# Antibody replacements against a bacterial RelE/ParE family toxin

The target is a type II toxin-antitoxin system RelE/ParE family toxin.

Target sequence: MYEIKIKPSALKEFKKLSDDIKGQIRSKVEQLREEPRHSGVSKLTGRNDVYRMRAGIYGVLFQVDDDEHIVRILSVRKRNKAYK

Starting antibody Fv, numbered sequentially along each chain: VH: EVQLQESGPSLVKPSQTLSLTCSVTGDDEDDDRWSWIRKFPGNKLEYMGYIDIFGFTTYHPSLKSRISITRDTSKNQYYLQLNSVTTEDTATYYCASYGNYVWGAGTTVTVSS VL: DIVLTQSPATLSVTPGDSVSLSCRASQSVKKTLHWYQQKSHESPRLLIKYRSKLPSGIPSRFSGSGSGTDFTLSINSVETEDFGMYFCQQRKITPITFGGGTKLEIK

The two are predicted to dock like this:
Amino acid sequence: MYEIKIKPSALKEFKKLSDDIKGQIRSKVEQLREEPRHSGVSKLTGRNDVYRMRAGIYGVLFQVDDDEHIVRILSVRKRNKAYK
Amino acid sequence: EVQLQESGPSLVKPSQTLSLTCSVTGDDEDDDRWSWIRKFPGNKLEYMGYIDIFGFTTYHPSLKSRISITRDTSKNQYYLQLNSVTTEDTATYYCASYGNYVWGAGTTVTVSS
Amino acid sequence: DIVLTQSPATLSVTPGDSVSLSCRASQSVKKTLHWYQQKSHESPRLLIKYRSKLPSGIPSRFSGSGSGTDFTLSINSVETEDFGMYFCQQRKITPITFGGGTKLEIK
């Protein structure tokens, strides 16, 4: 089971969100405690143990530290719509 | 390193509300859960509950009807309120960082008429 | 609620002895079992997290083992600074609970 940490910059981004969006993000983040690499996450190329997941229209970027059993939330930002 | 310090009254009368403040300093990353724990006379520990960075709380079932944990992130403080206290609530109260496993120094609260 | 039963309640030893403290859970907590030390007039200090992980700054004479329902904290060659209370804690199942403690005292 993993502990959750959040970077100060990500906490600032999070504080600006509505309560409904905060609830959606919390639900996704709590899943990471049991399994940070579940099928709903994508690993970022070129970064060691950095992943992203979706929470509604928001993207959540996080790092997994297996040695310390920590998931670090790096950013919480609106996702740009993909071209094609 | 994270440091925590409790503050509040040392004596509360039965039926009143116990109110405590935890002040947090010295952390590079904010932990997601902040806790209150108490130690009764006789060395029994009880995990009272915690609040997370999302504002959600989890409370010990025996306390759920009378406990409230809140947080003011602008002051880096969080609070305990325990309503309708009795002499059985006499204990040393600690605030704690869930993910860092760090406890404050503790504050002893006596409930007595 | 998960009941954690610590034994013995009191353990009297001479500095230099090696000791083991037991924590038994009423149902499996897998690896989510932590150990704290509390000396007189101090707050608890984490000794072992997740059954066997030794945090930075904790002397290597401390170690943890076990799994599921049976857990052991071992102290190899007790030093005078080690006397005090030892508590186990589980975080697998809400509510989070503690053991009743083991007092380590000088013989």
């Amino acid at each position: 089971m993993y502990e959750i940490k959040i970077k100060p910059s990500a906490l600032k981004e999070f504080k600006k969100l509505s309560d409904d969006i905060k609830g959606q993000i919390r639900s996704k983040v709590e899943q990471l405690r049991e399994e940070p690499r579940h099928s709903g996450v994508s690993k970022l190329t070129g970064r060691n143990d950095v992943y992203r997941m979706r929470a509604g229209i928001y993207g959540v970027l996080f790092q997994v530290d297996d040695d310390e059993h920590i998931v670090r939330i790096l950013s919480v930002r609106k996702r740009n719509k993909a071209y094609k | 390193e994270v440091q925590l310090q409790e503050s509040g009254p040392s004596l509360v009368k039965p039926s009143q509300t116990l109110s405590l403040t935890c002040s947090v300093t010295g952390d590079d990353e904010d932990d997601d859960r902040w806790s209150w724990i108490r130690k009764f006379p006789g060395n029994k520990l009880e995990y009272m509950g915690y609040i997370d960075i999302f504002g959600f709380t989890t409370y010990h079932p025996s306390l759920k009807s009378r406990i409230s944990i809140t947080r003011d992130t602008s002051k880096n403080q969080y609070y305990l309120q325990l309503n309708s206290v009795t002499t059985e609530d006499t204990a040393t109260y600690y605030c704690a960082s869930y993910g860092n496993y760090v406890w404050g120094a503790g504050t002893t609260v006596t409930v007595s008429s | 609620d998960i009941v954690l039963t610590q034994s013995p309640a009191t353990l009297s030893v001479t500095p230099g002895d090696s000791v083991s403290l037991s924590c038994r859970a009423s149902q499996s907590v897998k690896k989510t079992l932590h150990w704290y030390q509390q000396k007189s007039h101090e707050s608890p200090r984490l000794l072992i997290k997740y059954r066997s992980k030794l945090p930075s700054g904790i002397p290597s004479r401390f170690s943890g083992s076990g799994s599921g329902t049976d857990f052991t904290l071992s102290i190899n060659s007790v030093e005078t600074e080690d006397f005090g209370m030892y508590f186990c804690q589980q975080r697998k199942i809400t509510p989070i609970t503690f053991g009743g403690g083991t007092k380590l005292e000088i013989k």

All structures here are computed, and outcomes reflect predicted interface scores rather than measured affinities.

## Heavy-chain Y101->S

Problem: With the starting design as the baseline, what does heavy-chain Y101->S do in CDR-H3?

Solution: Predicted binding is much weaker. Y101 hydrogen-bonds to target E3, which the short serine may fail to reach, though the variant has no reliable pose to confirm this.

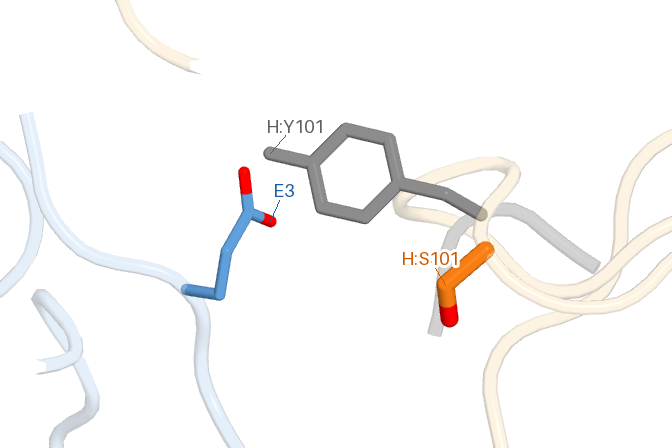
Heavy-chain Y101->S is overlaid on the baseline pose near target E3, with the old side chain gray, the new one orange and target residues blue. Dashes in these pictures mark polar contacts in a single prediction; a bond that most other predictions lack is treated as absent in the text.

## Heavy-chain I53->S

Problem: How does heavy-chain I53->S in CDR-H2 fare?

Solution: It is far inferior by the score. I53 rests against target I6, whereas the variant cannot be placed with confidence. A small polar side chain probably suits this hydrophobic spot poorly.

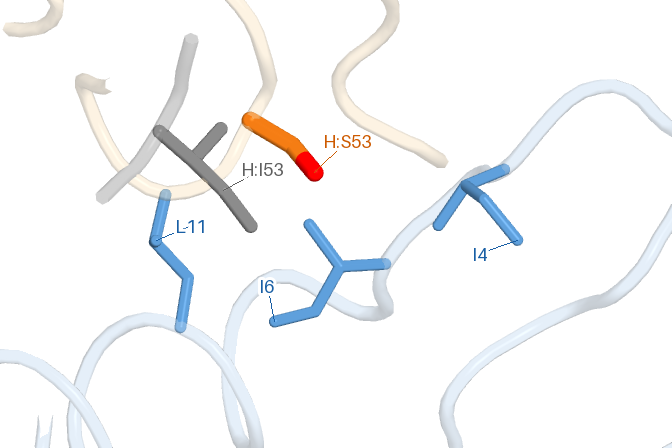
Heavy-chain I53->S is shown with target I4, I6 and L11.

## Heavy-chain F56->I

Problem: What follows from heavy-chain F56->I in CDR-H2?

Solution: The replacement is predicted to be very damaging. F56 lies against target R26, and a flat aromatic ring may cover arginine better than branched isoleucine does. The variant's pose is uncertain.

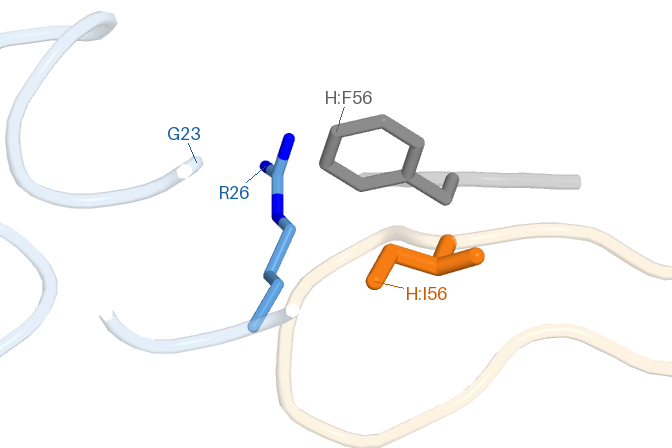
Heavy-chain F56->I appears beside target G23 and R26.

## Heavy-chain D32->N and I53->P, light-chain K53->T

Problem: What happens when heavy-chain D32->N and I53->P accompany light-chain K53->T?

Solution: The variant is predicted to bind far worse. In the baseline, heavy-chain D32 forms a salt bridge with target R33 and a backbone hydrogen bond with target I4, while I53 contacts target I6. Light-chain K53, in CDR-L2, hydrogen-bonds to the target D67 backbone and touches target H69. No dependable pose emerges, and no single replacement can be blamed.

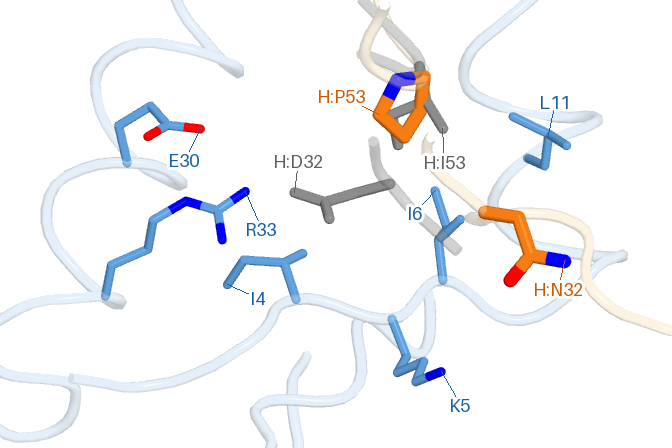
Heavy-chain D32->N and I53->P are overlaid on the baseline pose near target I4, I6 and R33.

## Heavy-chain D28->A, D31->Y and I53->P

Problem: How does the baseline respond to heavy-chain D28->A and D31->Y in CDR-H1, together with I53->P?

Solution: Predicted binding is stronger, and this variant becomes the baseline. D31 only grazes target I4 and K5, but Y31 makes a backbone hydrogen bond with target I6 and nestles against target I6, P8 and L11. P53 keeps the contact with target I6 and adds I4. A28 loses a faint contact with target P8.

The pose shifts, and heavy-chain D30 gives up its backbone bond to target I6 while settling against target R72. Better coverage of the hydrophobic patch plausibly helps, but the credit belongs to the replacements as a group.

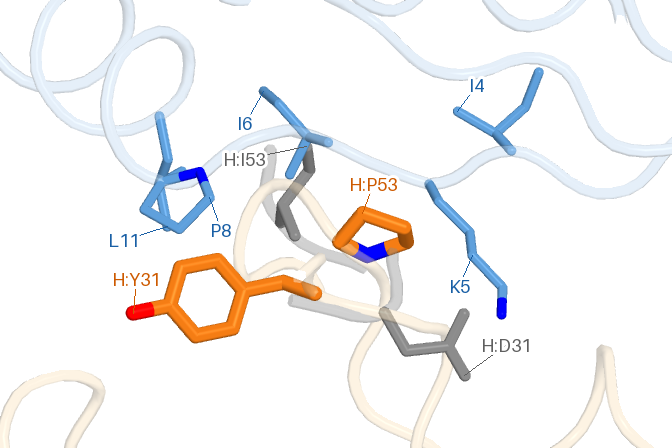
Heavy-chain D31->Y and I53->P are shown with target I4, I6, P8 and L11.

## Heavy-chain Y98->F

Problem: What is the effect of heavy-chain Y98->F, which removes a hydroxyl in CDR-H3?

Solution: It is computed to be favorable and joins the baseline. Either ring sits against target E3, so the hydroxyl seems dispensable. Heavy-chain D32 is no longer close to E3, which may ease repulsion between these acids.

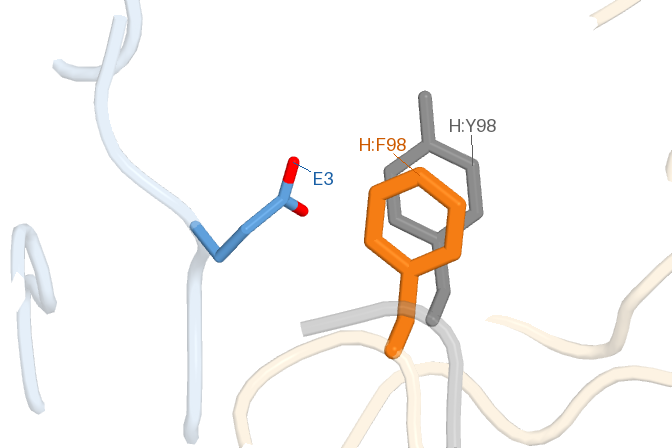
Heavy-chain Y98->F is drawn next to target E3.

## Heavy-chain R33->D, G55->E and F56->A

Problem: How do heavy-chain R33->D in CDR-H1 and G55->E and F56->A in CDR-H2 perform together?

Solution: The variant is far inferior by the score, so the baseline stands. D33 replaces a like-charge encounter with a salt bridge to target R33, and hydrogen-bonds to the target I4 backbone. However, A56 loses the ring's packing against target F14 and R26, and E55 merely brushes R26. Heavy-chain D52 also loses its salt bridge to target R26, and N100 its hydrogen bond to target K5. These losses may outweigh the gains.

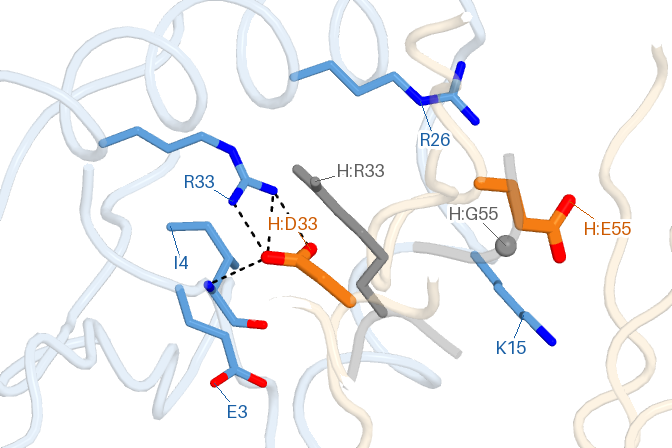
Heavy-chain R33->D and G55->E appear with target E3, I4, R26 and R33.

## Heavy-chain R33->D

Problem: What does heavy-chain R33->D do alone?

Solution: It is computed to be highly unfavorable. The aspartate again pairs with target R33 and bonds to the target I4 backbone, but it lies near the negative charge of target E3. That repulsion may contribute, although the contacts do not fully explain so large a drop.

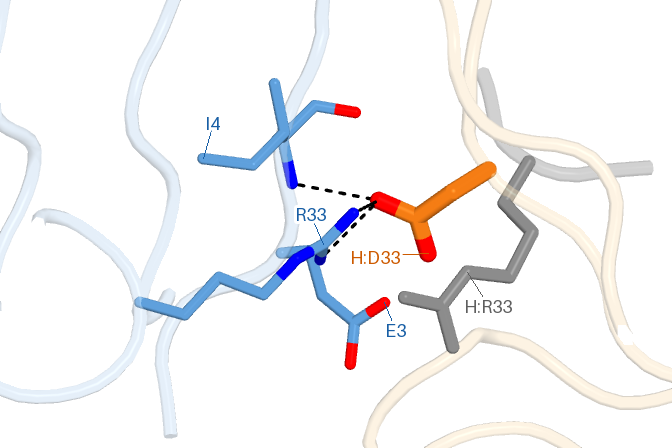
Heavy-chain R33->D is shown among target E3, I4 and R33.

## Light-chain Y50->S

Problem: What comes of light-chain Y50->S in CDR-L2?

Solution: The variant is predicted to bind much worse. Y50 hydrogen-bonds to the backbone of target M1 and leans on target M1 and H69. Serine keeps no lasting contact, presumably lacking the necessary reach and surface.

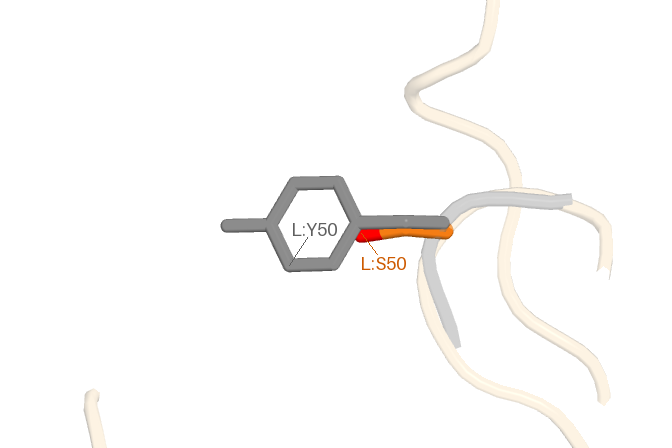
Light-chain Y50->S is shown with the old binder overlaid on the new pose and no target residue near enough to draw.

## Heavy-chain E29->L

Problem: How does heavy-chain E29->L in CDR-H1 compare with the baseline?

Solution: Predicted binding is far weaker, with no trustworthy pose. E29 bridges to target R72 in the starting design but only skims target P8 in the current baseline, so its contacts do not explain the result.

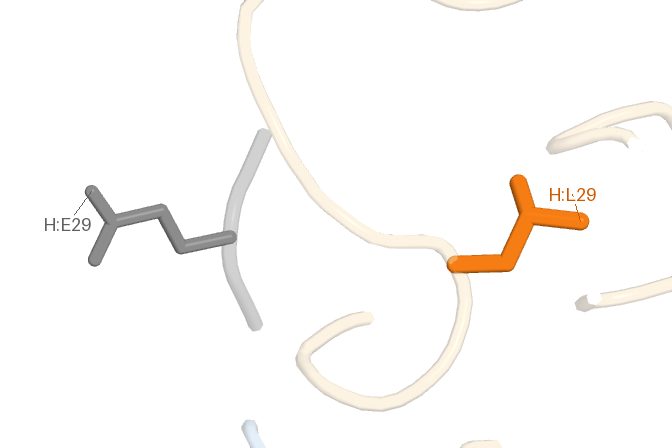
Heavy-chain E29->L is overlaid on the baseline pose, with no target residue in drawing range.

## Heavy-chain D30->E, F54->L and N100->Q

Problem: What results from combining heavy-chain D30->E, F54->L and N100->Q?

Solution: The combination is predicted to be severely damaging. In the baseline, D30 lies along target K5, I6 and K7 and forms a salt bridge with target R72. F54, in CDR-H2, fits among target I6, F14, I25, R26 and V29, while N100, in CDR-H3, hydrogen-bonds to target K5. Even conservative replacements may disturb such fits, but the uncertain pose leaves the cause open.

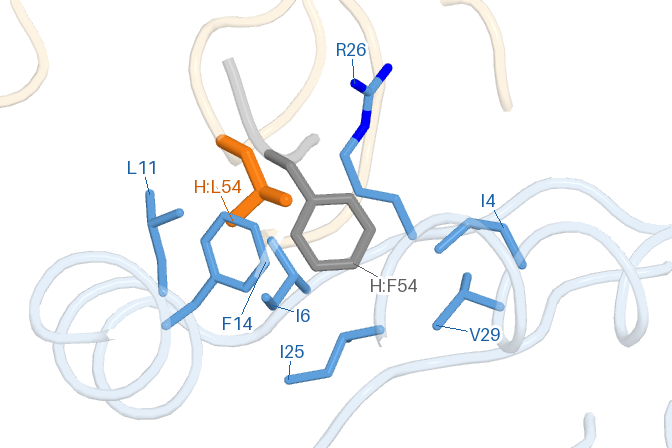
Heavy-chain F54->L is overlaid on the baseline pose amid target I6, F14, I25, R26 and V29.

## Heavy-chain Y31->L, F54->Y and G99->K

Problem: How does a variant with heavy-chain Y31->L, F54->Y and G99->K fare?

Solution: It is computed to be very unfavorable and lacks a reliable pose. Y31 loses the ring that covers target I6, P8 and L11, and position 54 gains a hydroxyl in largely nonpolar surroundings. G99, a CDR-H3 residue lightly touching target E3, K5 and I70, becomes bulky and charged. Any of these could contribute.

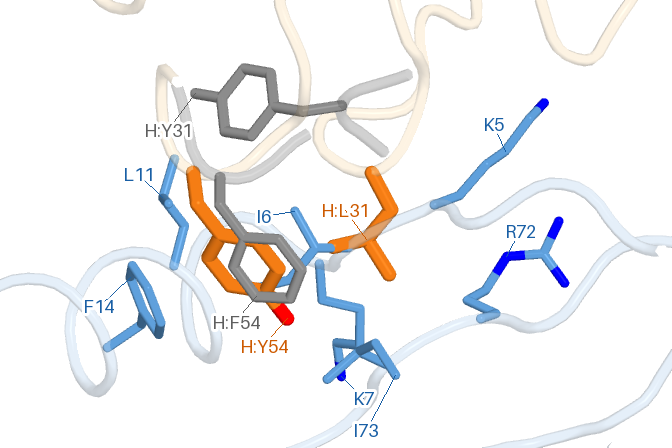
Heavy-chain F54->Y and Y31->L are overlaid on the baseline pose near target I6, L11 and F14.

## Heavy-chain Y31->L, F54->P and F56->W

Problem: What happens with heavy-chain Y31->L, F54->P and F56->W?

Solution: The variant is inferior by the score. L31 preserves the tyrosine's contacts, and W56 still meets target F14 and R26. P54, however, reaches only target L11 and F14, giving up I6, I25, R26 and V29. The salt bridge from heavy-chain D52 to target R26 also disappears. Reduced packing at position 54 is a plausible cause, though it is not isolated.

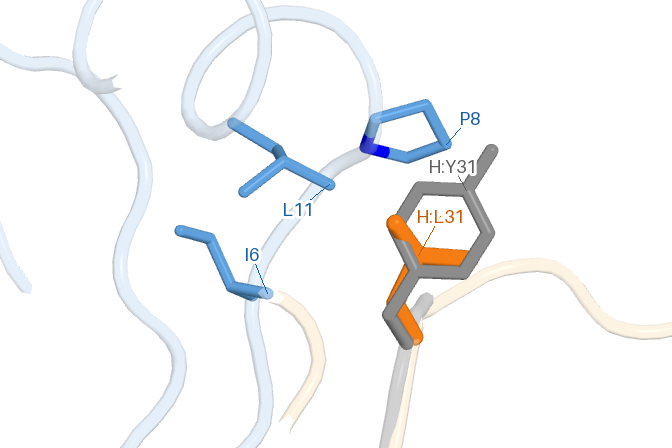
Heavy-chain Y31->L is drawn with target I6, P8 and L11.

## Light-chain Y50->E

Problem: What does light-chain Y50->E change?

Solution: Predicted binding is weaker. Glutamate makes only glancing contact with target M1, losing the tyrosine's hydrogen bond and its packing against target H69. Neighboring light-chain K49 also loses its salt bridge to target E68. As with serine, the missing ring probably matters.

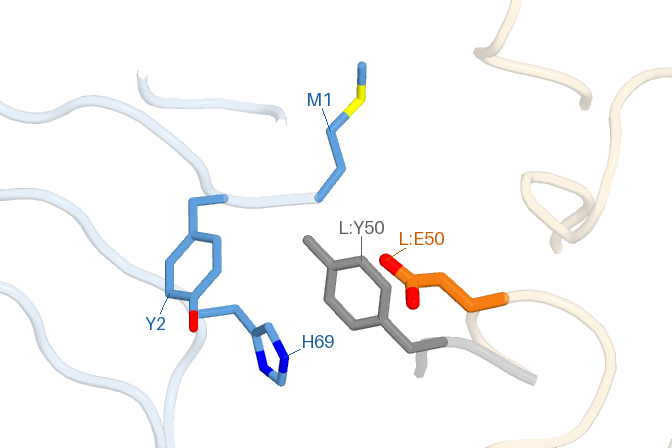
Light-chain Y50->E appears beside target M1, Y2 and H69.

## Heavy-chain E29->V, D30->E and D32->N

Problem: How do heavy-chain E29->V, D30->E and D32->N act together in CDR-H1?

Solution: The variant is predicted to bind far worse. The pose moves, and E30 pairs with target K15 instead of R72. V29 has no stable contact, and N32 loses the aspartate's contact with target K5. Heavy-chain Y31 releases target I6, and D52 parts from target R26. The loop appears to slip off the target strand, though no one replacement is isolated.

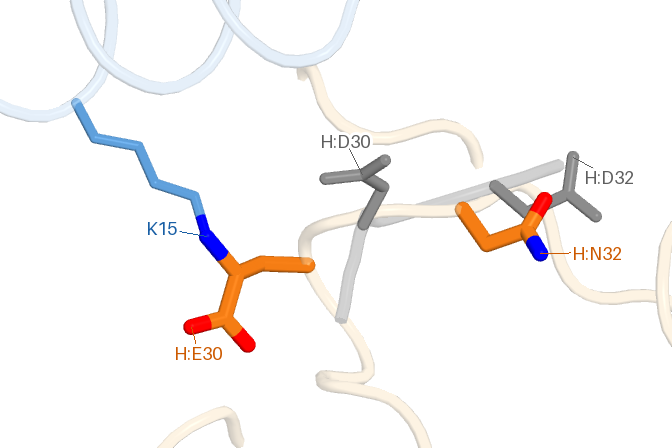
Heavy-chain D30->E and D32->N are shown near target K15, with the old binder overlaid on the new pose.

## The resulting design

The best design carries heavy-chain D28->A, D31->Y, I53->P and Y98->F. It is far superior to the starting design by the score, and its modelled interface is moderately confident.

Final sequence: VH: EVQLQESGPSLVKPSQTLSLTCSVTGDAEDYDRWSWIRKFPGNKLEYMGYIDPFGFTTYHPSLKSRISITRDTSKNQYYLQLNSVTTEDTATYYCASFGNYVWGAGTTVTVSS VL: DIVLTQSPATLSVTPGDSVSLSCRASQSVKKTLHWYQQKSHESPRLLIKYRSKLPSGIPSRFSGSGSGTDFTLSINSVETEDFGMYFCQQRKITPITFGGGTKLEIK

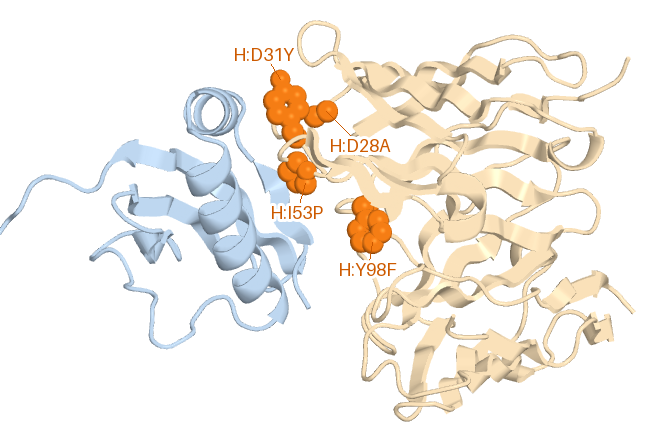
The final complex shows the target in pale blue and the binder in pale orange, with side chains that differ from the start as orange spheres.

## What the predictions favor

The predictions favor nonpolar coverage of target I4 and I6 and the neighboring helices. Heavy-chain Y31 and P53 supply it, with Y31 also bonding to the target I6 backbone. Heavy-chain F54 sits among target F14, I25 and V29, and F56 against target F14 and R26. Aromatic rings are also preferred at heavy-chain 98, beside target E3, and at light-chain 50, where tyrosine holds target M1 and H69.

Polar contacts surround this core. Heavy-chain D30 and D52 pair with target R72 and R26, and heavy-chain N100 bonds to target K5. Light-chain K49 and K92 pair with target E68 and E34.

The predictions argue against serine at heavy-chain 53 or 101, isoleucine at heavy-chain 56, and serine or glutamate at light-chain 50. They also favor keeping heavy-chain E29 despite its sparse contacts, and heavy-chain R33 over aspartate, even though the acid gains a salt bridge.